Interviewer: The target is a single-stranded DNA-binding protein from a Chloroflexota bacterium, possibly one domain of it. Its sequence is: MRQRSYSMFFQVQAFGKVERDPELHIAKDGTPFSEFSLAVTKKRCVEDVTIWLFCYAWGGQAETIKRSVTEGSMLFVQGDFTPHRYTTEDGKQGLSLEVNVEKFSFVDGSKLQGNGQQLCEL
The starting minibinder is 90 residues long: LNNLPDWLAEEIRAEARRRLRRSRNPFQEAFRFPVPDPDGDDTYYLRVYAERAPGPDGRPRWRLAVYVVDEDDFGSGPLPPEPAAILRLD
Where does it sit on the target?

Designer: Mostly across target strands. There are aromatics (F33, W52, F54, Y56, W58, Y86), acids (E23, E35, E89, E98), and H25, H84, T87 and T88. The loops add R20 and K28. The binder meets them with one helix, its strands and several loops. Structures and binding verdicts alike are computed, the verdicts from how a structure prediction model scores the interface; nothing here is measured, and real binding is unknown.

Interviewer: The first candidate is R32L+E51Y. What happens?

Designer: It is predicted to strengthen binding, and becomes the parent. On binder strand 1, R32 packs on target F33 and pairs with E98. L32 gives up that salt bridge, packs on F33 and Y56, and keeps the backbone hydrogen bond to E35. On strand 2, E51 touches Y86 and T88; Y51 still packs on both and bonds to the backbone of E89. Perhaps less charged side chains suit this aromatic patch, but the two effects aren't separated.

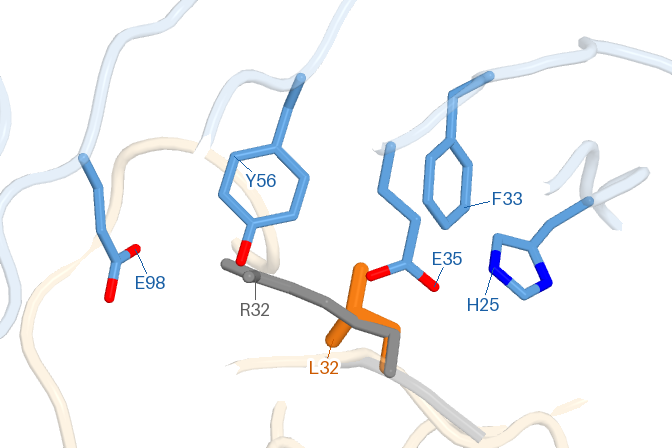
The R32L substitution near target residues H25, F33, E35, Y56 and E98, with the old side chain gray, the new one orange and the target's residues blue. These views use one predicted model apiece and draw its polar contacts as dashes; some don't hold up in repeat predictions, and the text doesn't count them.

Interviewer: Next is R19K, on the binder's helix.

Designer: This candidate is a better predicted binder than the parent and replaces it. R19 forms a salt bridge with target E35; K19 forms one with E23 instead, while sitting close to the like-charged R20. Both side chains are positive, so the likely common thread is an acidic partner. The contacts don't clearly say why lysine scores higher.

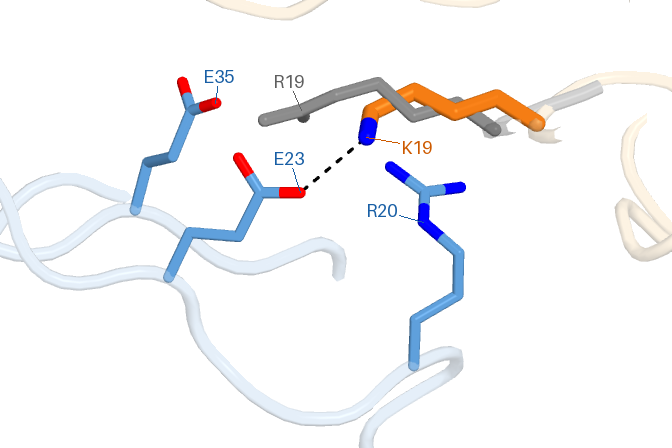
The R19K substitution beside target residues R20, E23 and E35.

Interviewer: F74V+I86Y changes a loop and the last strand. How does it compare?

Designer: No real change in affinity is predicted, so the parent stays. In the loop, F74 packs on target F33 and W58, while the smaller V74 keeps only F33. On strand 4, I86 packs on T88 and E89; Y86 adds T87 and hydrogen bonds to the backbone of T87 and T88. A loss at one position may offset a gain at the other, but the pair can't show that.

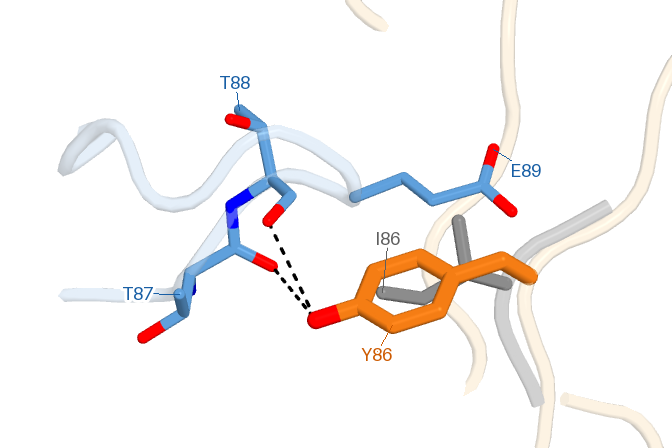
The I86Y substitution against target residues T87, T88 and E89.

Interviewer: What about Y51F, which removes one hydroxyl?

Designer: It scores about level with the parent, which is kept. Y51 packs on target Y86 and T88 and bonds to the backbone of E89. F51 keeps the packing and loses the hydrogen bond. That suggests the aromatic ring matters more here than the hydroxyl.

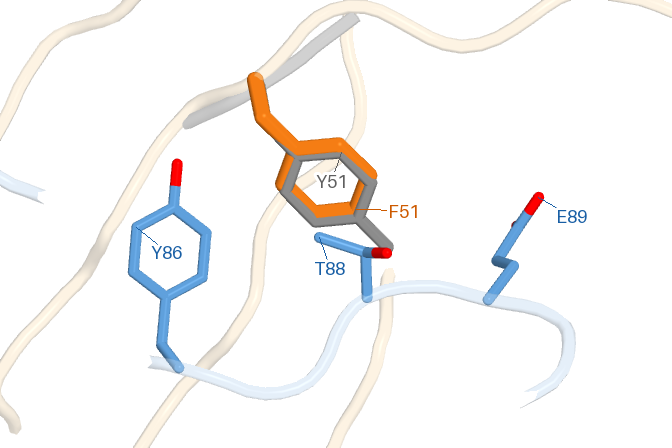
The Y51F substitution near target residues Y86, T88 and E89.

Interviewer: A9V+R18E+Y67W touches the helix twice and strand 3 once.

Designer: It is expected to enhance affinity, and becomes the parent. Neither helix position has a steady target contact before or after, so the contacts don't explain any effect from them. On strand 3, Y67 packs on target Y86 and bonds to the backbone of T87; W67 keeps only the packing. Elsewhere, binder Q28 gains contacts with Y86 and S96. Which substitution helps is unresolved.

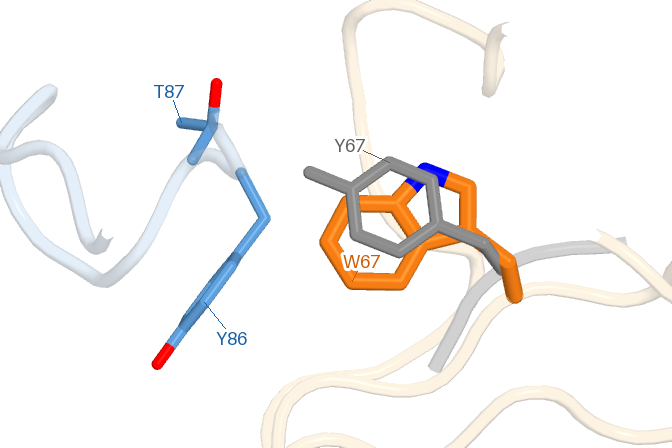
The Y67W substitution beside target residues Y86 and T87.

Interviewer: Now K19R+W67Y, which puts back two side chains seen earlier.

Designer: The candidate is superior to the parent by the score, so it is carried forward, with V9 and E18 still in place. R19 holds the same salt bridge to target E23 that K19 makes. Y67 keeps the packing on Y86 and regains the hydrogen bond to the backbone of T87. That regained polar contact is a plausible reason, though the arginine could contribute too.

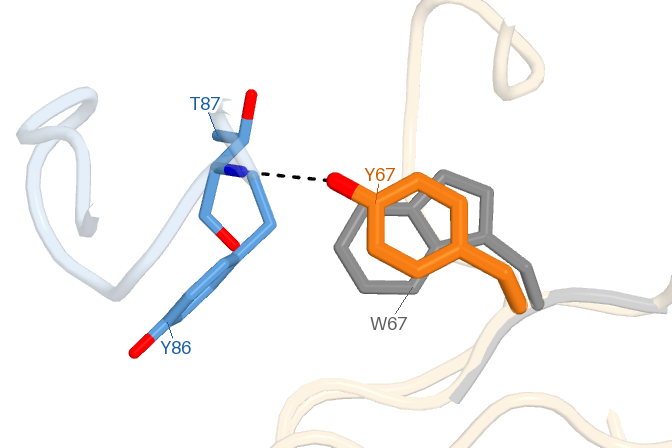
The W67Y substitution beside target residues Y86 and T87.

Interviewer: F27I+R47H pairs a loop position with one on strand 2.

Designer: It is predicted to weaken binding, and the parent stays. F27 packs on target W52, whereas I27 has no steady contact. R47 has a salt bridge with E35; H47 only grazes H84 and E98. Losing an aromatic contact and a charge pair together could explain the drop, but not which loss costs more.

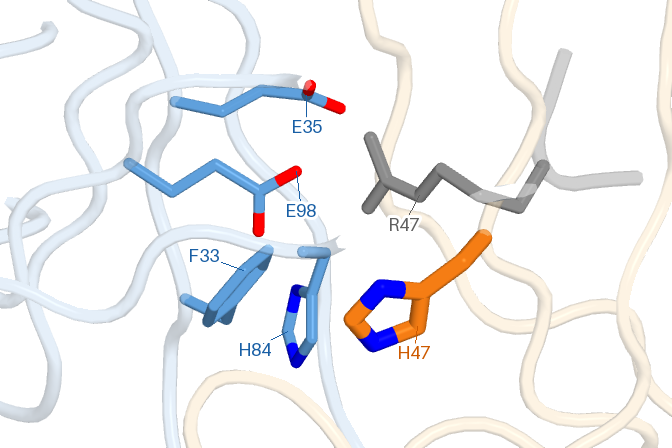
The R47H substitution near target residues F33, E35, H84 and E98.

Interviewer: And P26Y+E29D, around the start of strand 1?

Designer: Binding is predicted to be much impaired, so the parent is unchanged. In the loop, P26 packs on target W52, but Y26 finds no steady partner. E29 and its shorter replacement D29 both pair with R20. Binder Q28 also loses its packing on F54. The lost contact at W52 is the more visible damage, though the shorter acid can't be cleared.

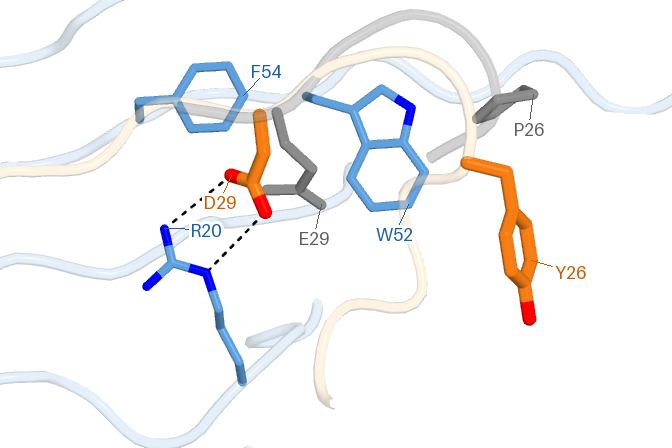
The P26Y and E29D substitutions near target residues R20, W52 and F54.

Interviewer: A30G is about the smallest change possible on strand 1.

Designer: It is a poorer predicted binder, and the parent holds. A30 packs on target F54; G30, with no side chain, barely meets F54 or R20. Q28 beside it also loses F54. Even a single methyl group seems to be useful against that ring.

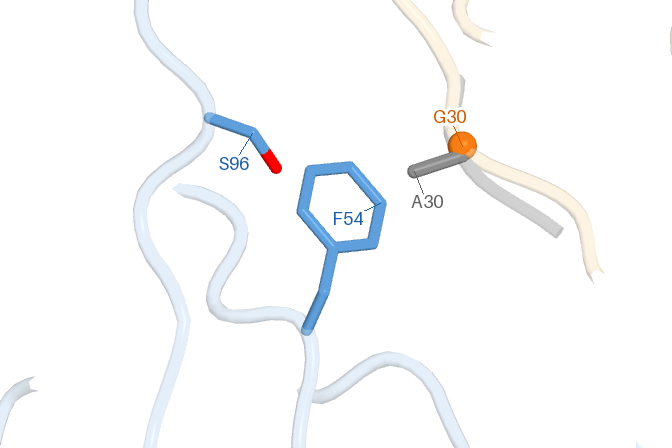
The A30G substitution near target residues F54 and S96.

Interviewer: F31I+E71Q+F74L changes strand 1 and two loop positions.

Designer: A large loss of affinity is predicted, and the parent stays. Position 31 only brushes target E35 either way. E71 packs on K28 and shares a backbone hydrogen bond with it; Q71 loses both, turning to A27 and D29. F74 packs on H25, I26, A27 and F33, while L74 reaches only F33 and W58. Less aromatic cover and a lost negative charge near K28 may both hurt, but they arrive together.

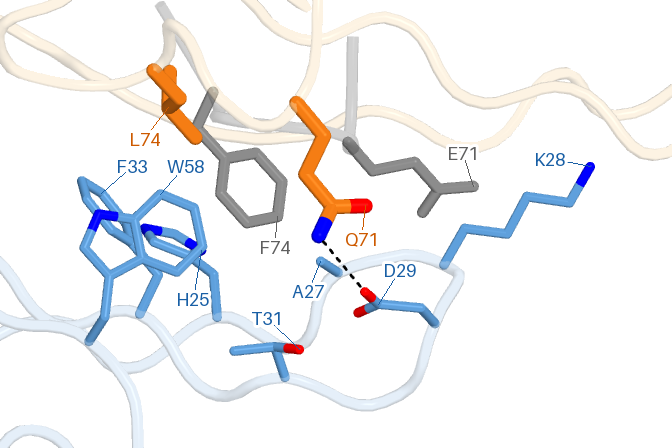
The F74L and E71Q substitutions near target residues H25, A27, K28, D29, T31, F33 and W58.

Interviewer: F74V now comes alone, on the current parent.

Designer: It is predicted to reduce affinity sharply, and is not carried forward. V74 keeps F33 but drops H25, I26 and A27, as expected of a smaller side chain. With I86Y earlier, the same substitution scored about level, but in that parent F74 touched only F33 and W58, so it may have had less to lose.

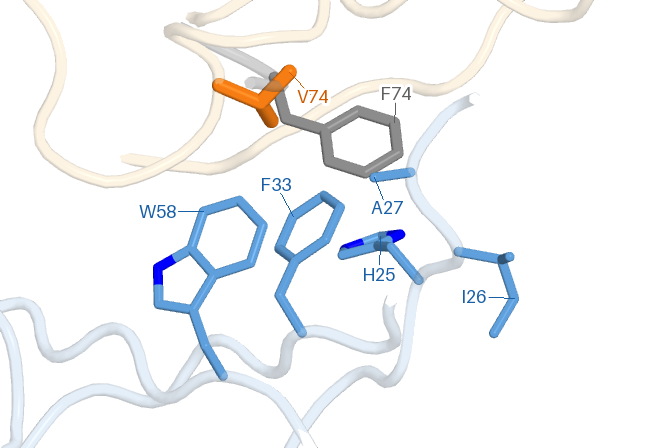
The F74V substitution near target residues H25, I26, A27, F33 and W58.

Interviewer: S76L puts a larger, greasy side chain in the same loop.

Designer: By the score it is inferior, so the parent remains. S76 packs on target F33 and Y56, and its backbone bonds to H84. L76 keeps both aromatics and adds W58, but the backbone hydrogen bond is gone. Extra greasy contact apparently doesn't make up for that loss.

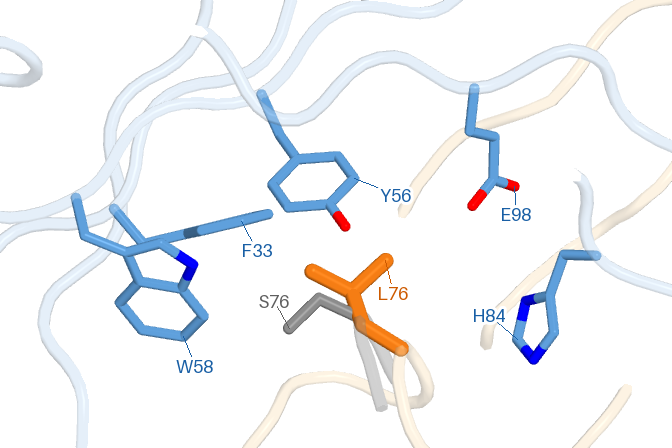
The S76L substitution near target residues F33, Y56, W58, H84 and E98.

Interviewer: Y51L+R63K+I86Y spans three strands.

Designer: Weaker binding is predicted, and the parent stays. Y51 packs on target Y86, T88 and E89 and bonds to E89; L51 keeps Y86 and T88, then leans on K92 and G94. R63 barely meets E89, while K63 pairs with D90 and packs on T88. Y86 adds E89 to the T88 contact of I86. Since phenylalanine was tolerated at 51, the missing aromatic ring is a reasonable suspect, not a proven one.

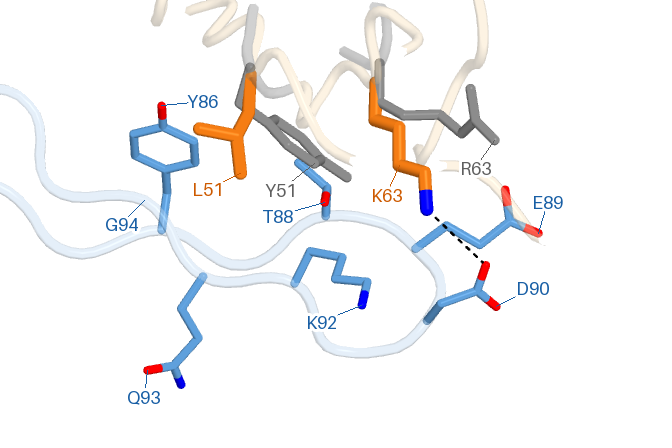
The Y51L and R63K substitutions near target residues Y86, T88, E89, D90, K92, Q93 and G94.

Interviewer: D73R+S76A returns to the loop.

Designer: This one is expected to bind less well than the parent, which is retained. Both D73 and R73 only skim target F33 and W58. A76 keeps Y56 and the backbone hydrogen bond to H84 but loses F33. These are small differences, and they don't fully explain the result; the reversed charge at 73 may matter as well.

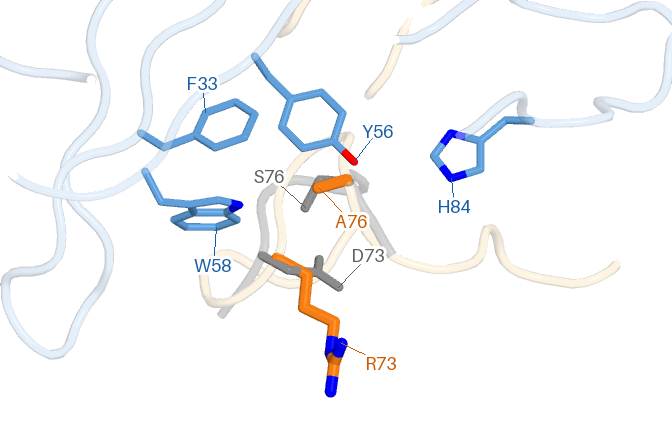
The S76A and D73R substitutions near target residues F33, Y56, W58 and H84.

Interviewer: Q28R+A65S+P83Q covers two loops and strand 3.

Designer: Predicted binding falls heavily, so the parent is kept. Q28 packs on target F54 and bonds to the backbone of L95; R28 merely grazes F54, Y86 and L95. S65 and Q83 each swap packing, on Y86 and T87 respectively, for a hydrogen bond to the backbone of T87. The longer, charged arginine may suit the spot poorly, but the three effects aren't separated.

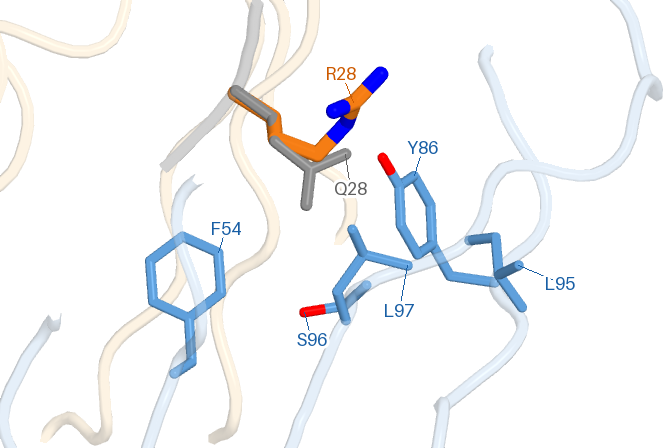
The Q28R substitution near target residues F54, Y86, L95, S96 and L97.

Interviewer: Last, Y49F+A65R, on neighboring strands.

Designer: It is predicted to impair binding badly, and the parent stands. Y49 bonds to target H84 and E98 and packs on Y86 and S96. F49 packs on H84 and S96, without hydrogen bonds. R65 still packs on Y86 and gains the backbone of T87, but binder Y67 loses both of its contacts there. The missing hydroxyl and the bulky arginine are both plausible causes.

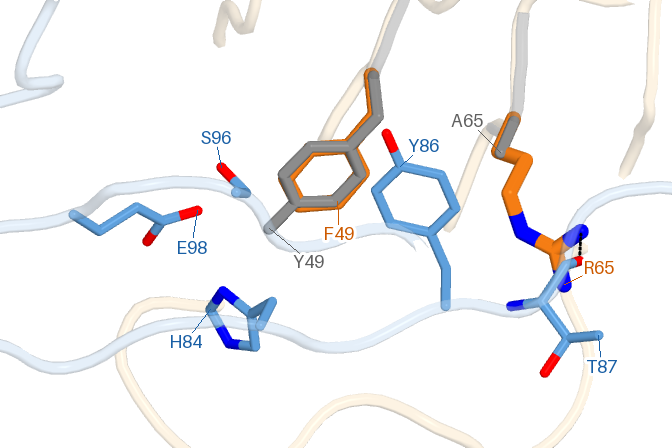
The Y49F and A65R substitutions near target residues H84, Y86, T87, S96 and E98.

Interviewer: Which design is best overall?

Designer: The parent from K19R+W67Y, predicted to bind far better than the start. It differs by A9V, R18E, R32L and E51Y: LNNLPDWLVEEIRAEARERLRRSRNPFQEAFLFPVPDPDGDDTYYLRVYAYRAPGPDGRPRWRLAVYVVDEDDFGSGPLPPEPAAILRLD

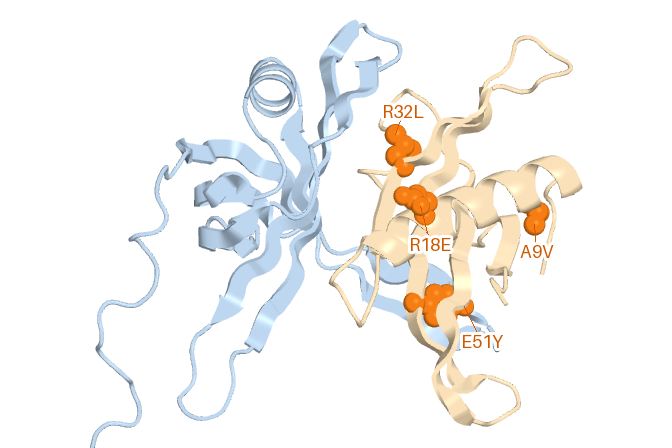
The whole final complex, with the target pale blue, the binder pale orange and the side chains that differ from the start shown as orange spheres.

Interviewer: So what does this target want from a binder?

Designer: The predictions favor a large aromatic at 74, over H25 to A27 and F33, and at least a methyl at 30, against F54. They also favor an aromatic at 51, by Y86 and T88, where the hydroxyl looks optional. At 76, a small side chain that leaves the backbone bond to H84 intact looks best, with serine ahead of leucine and probably of alanine.

Other lessons are less certain because edits came together. Tyrosine at 49 and 67, glutamine at 28, and P26 and F27 against W52 all look worth keeping. So do a positive charge at 19 and 47, facing E23 and E35, and a negative one at 71, near K28. Leucine at 32 appears only in a winning pair.

What to avoid is trimming side chains that cover the aromatics, or trading a working hydrogen bond for bulk. The gain that came with A9V and R18E remains unexplained by contacts.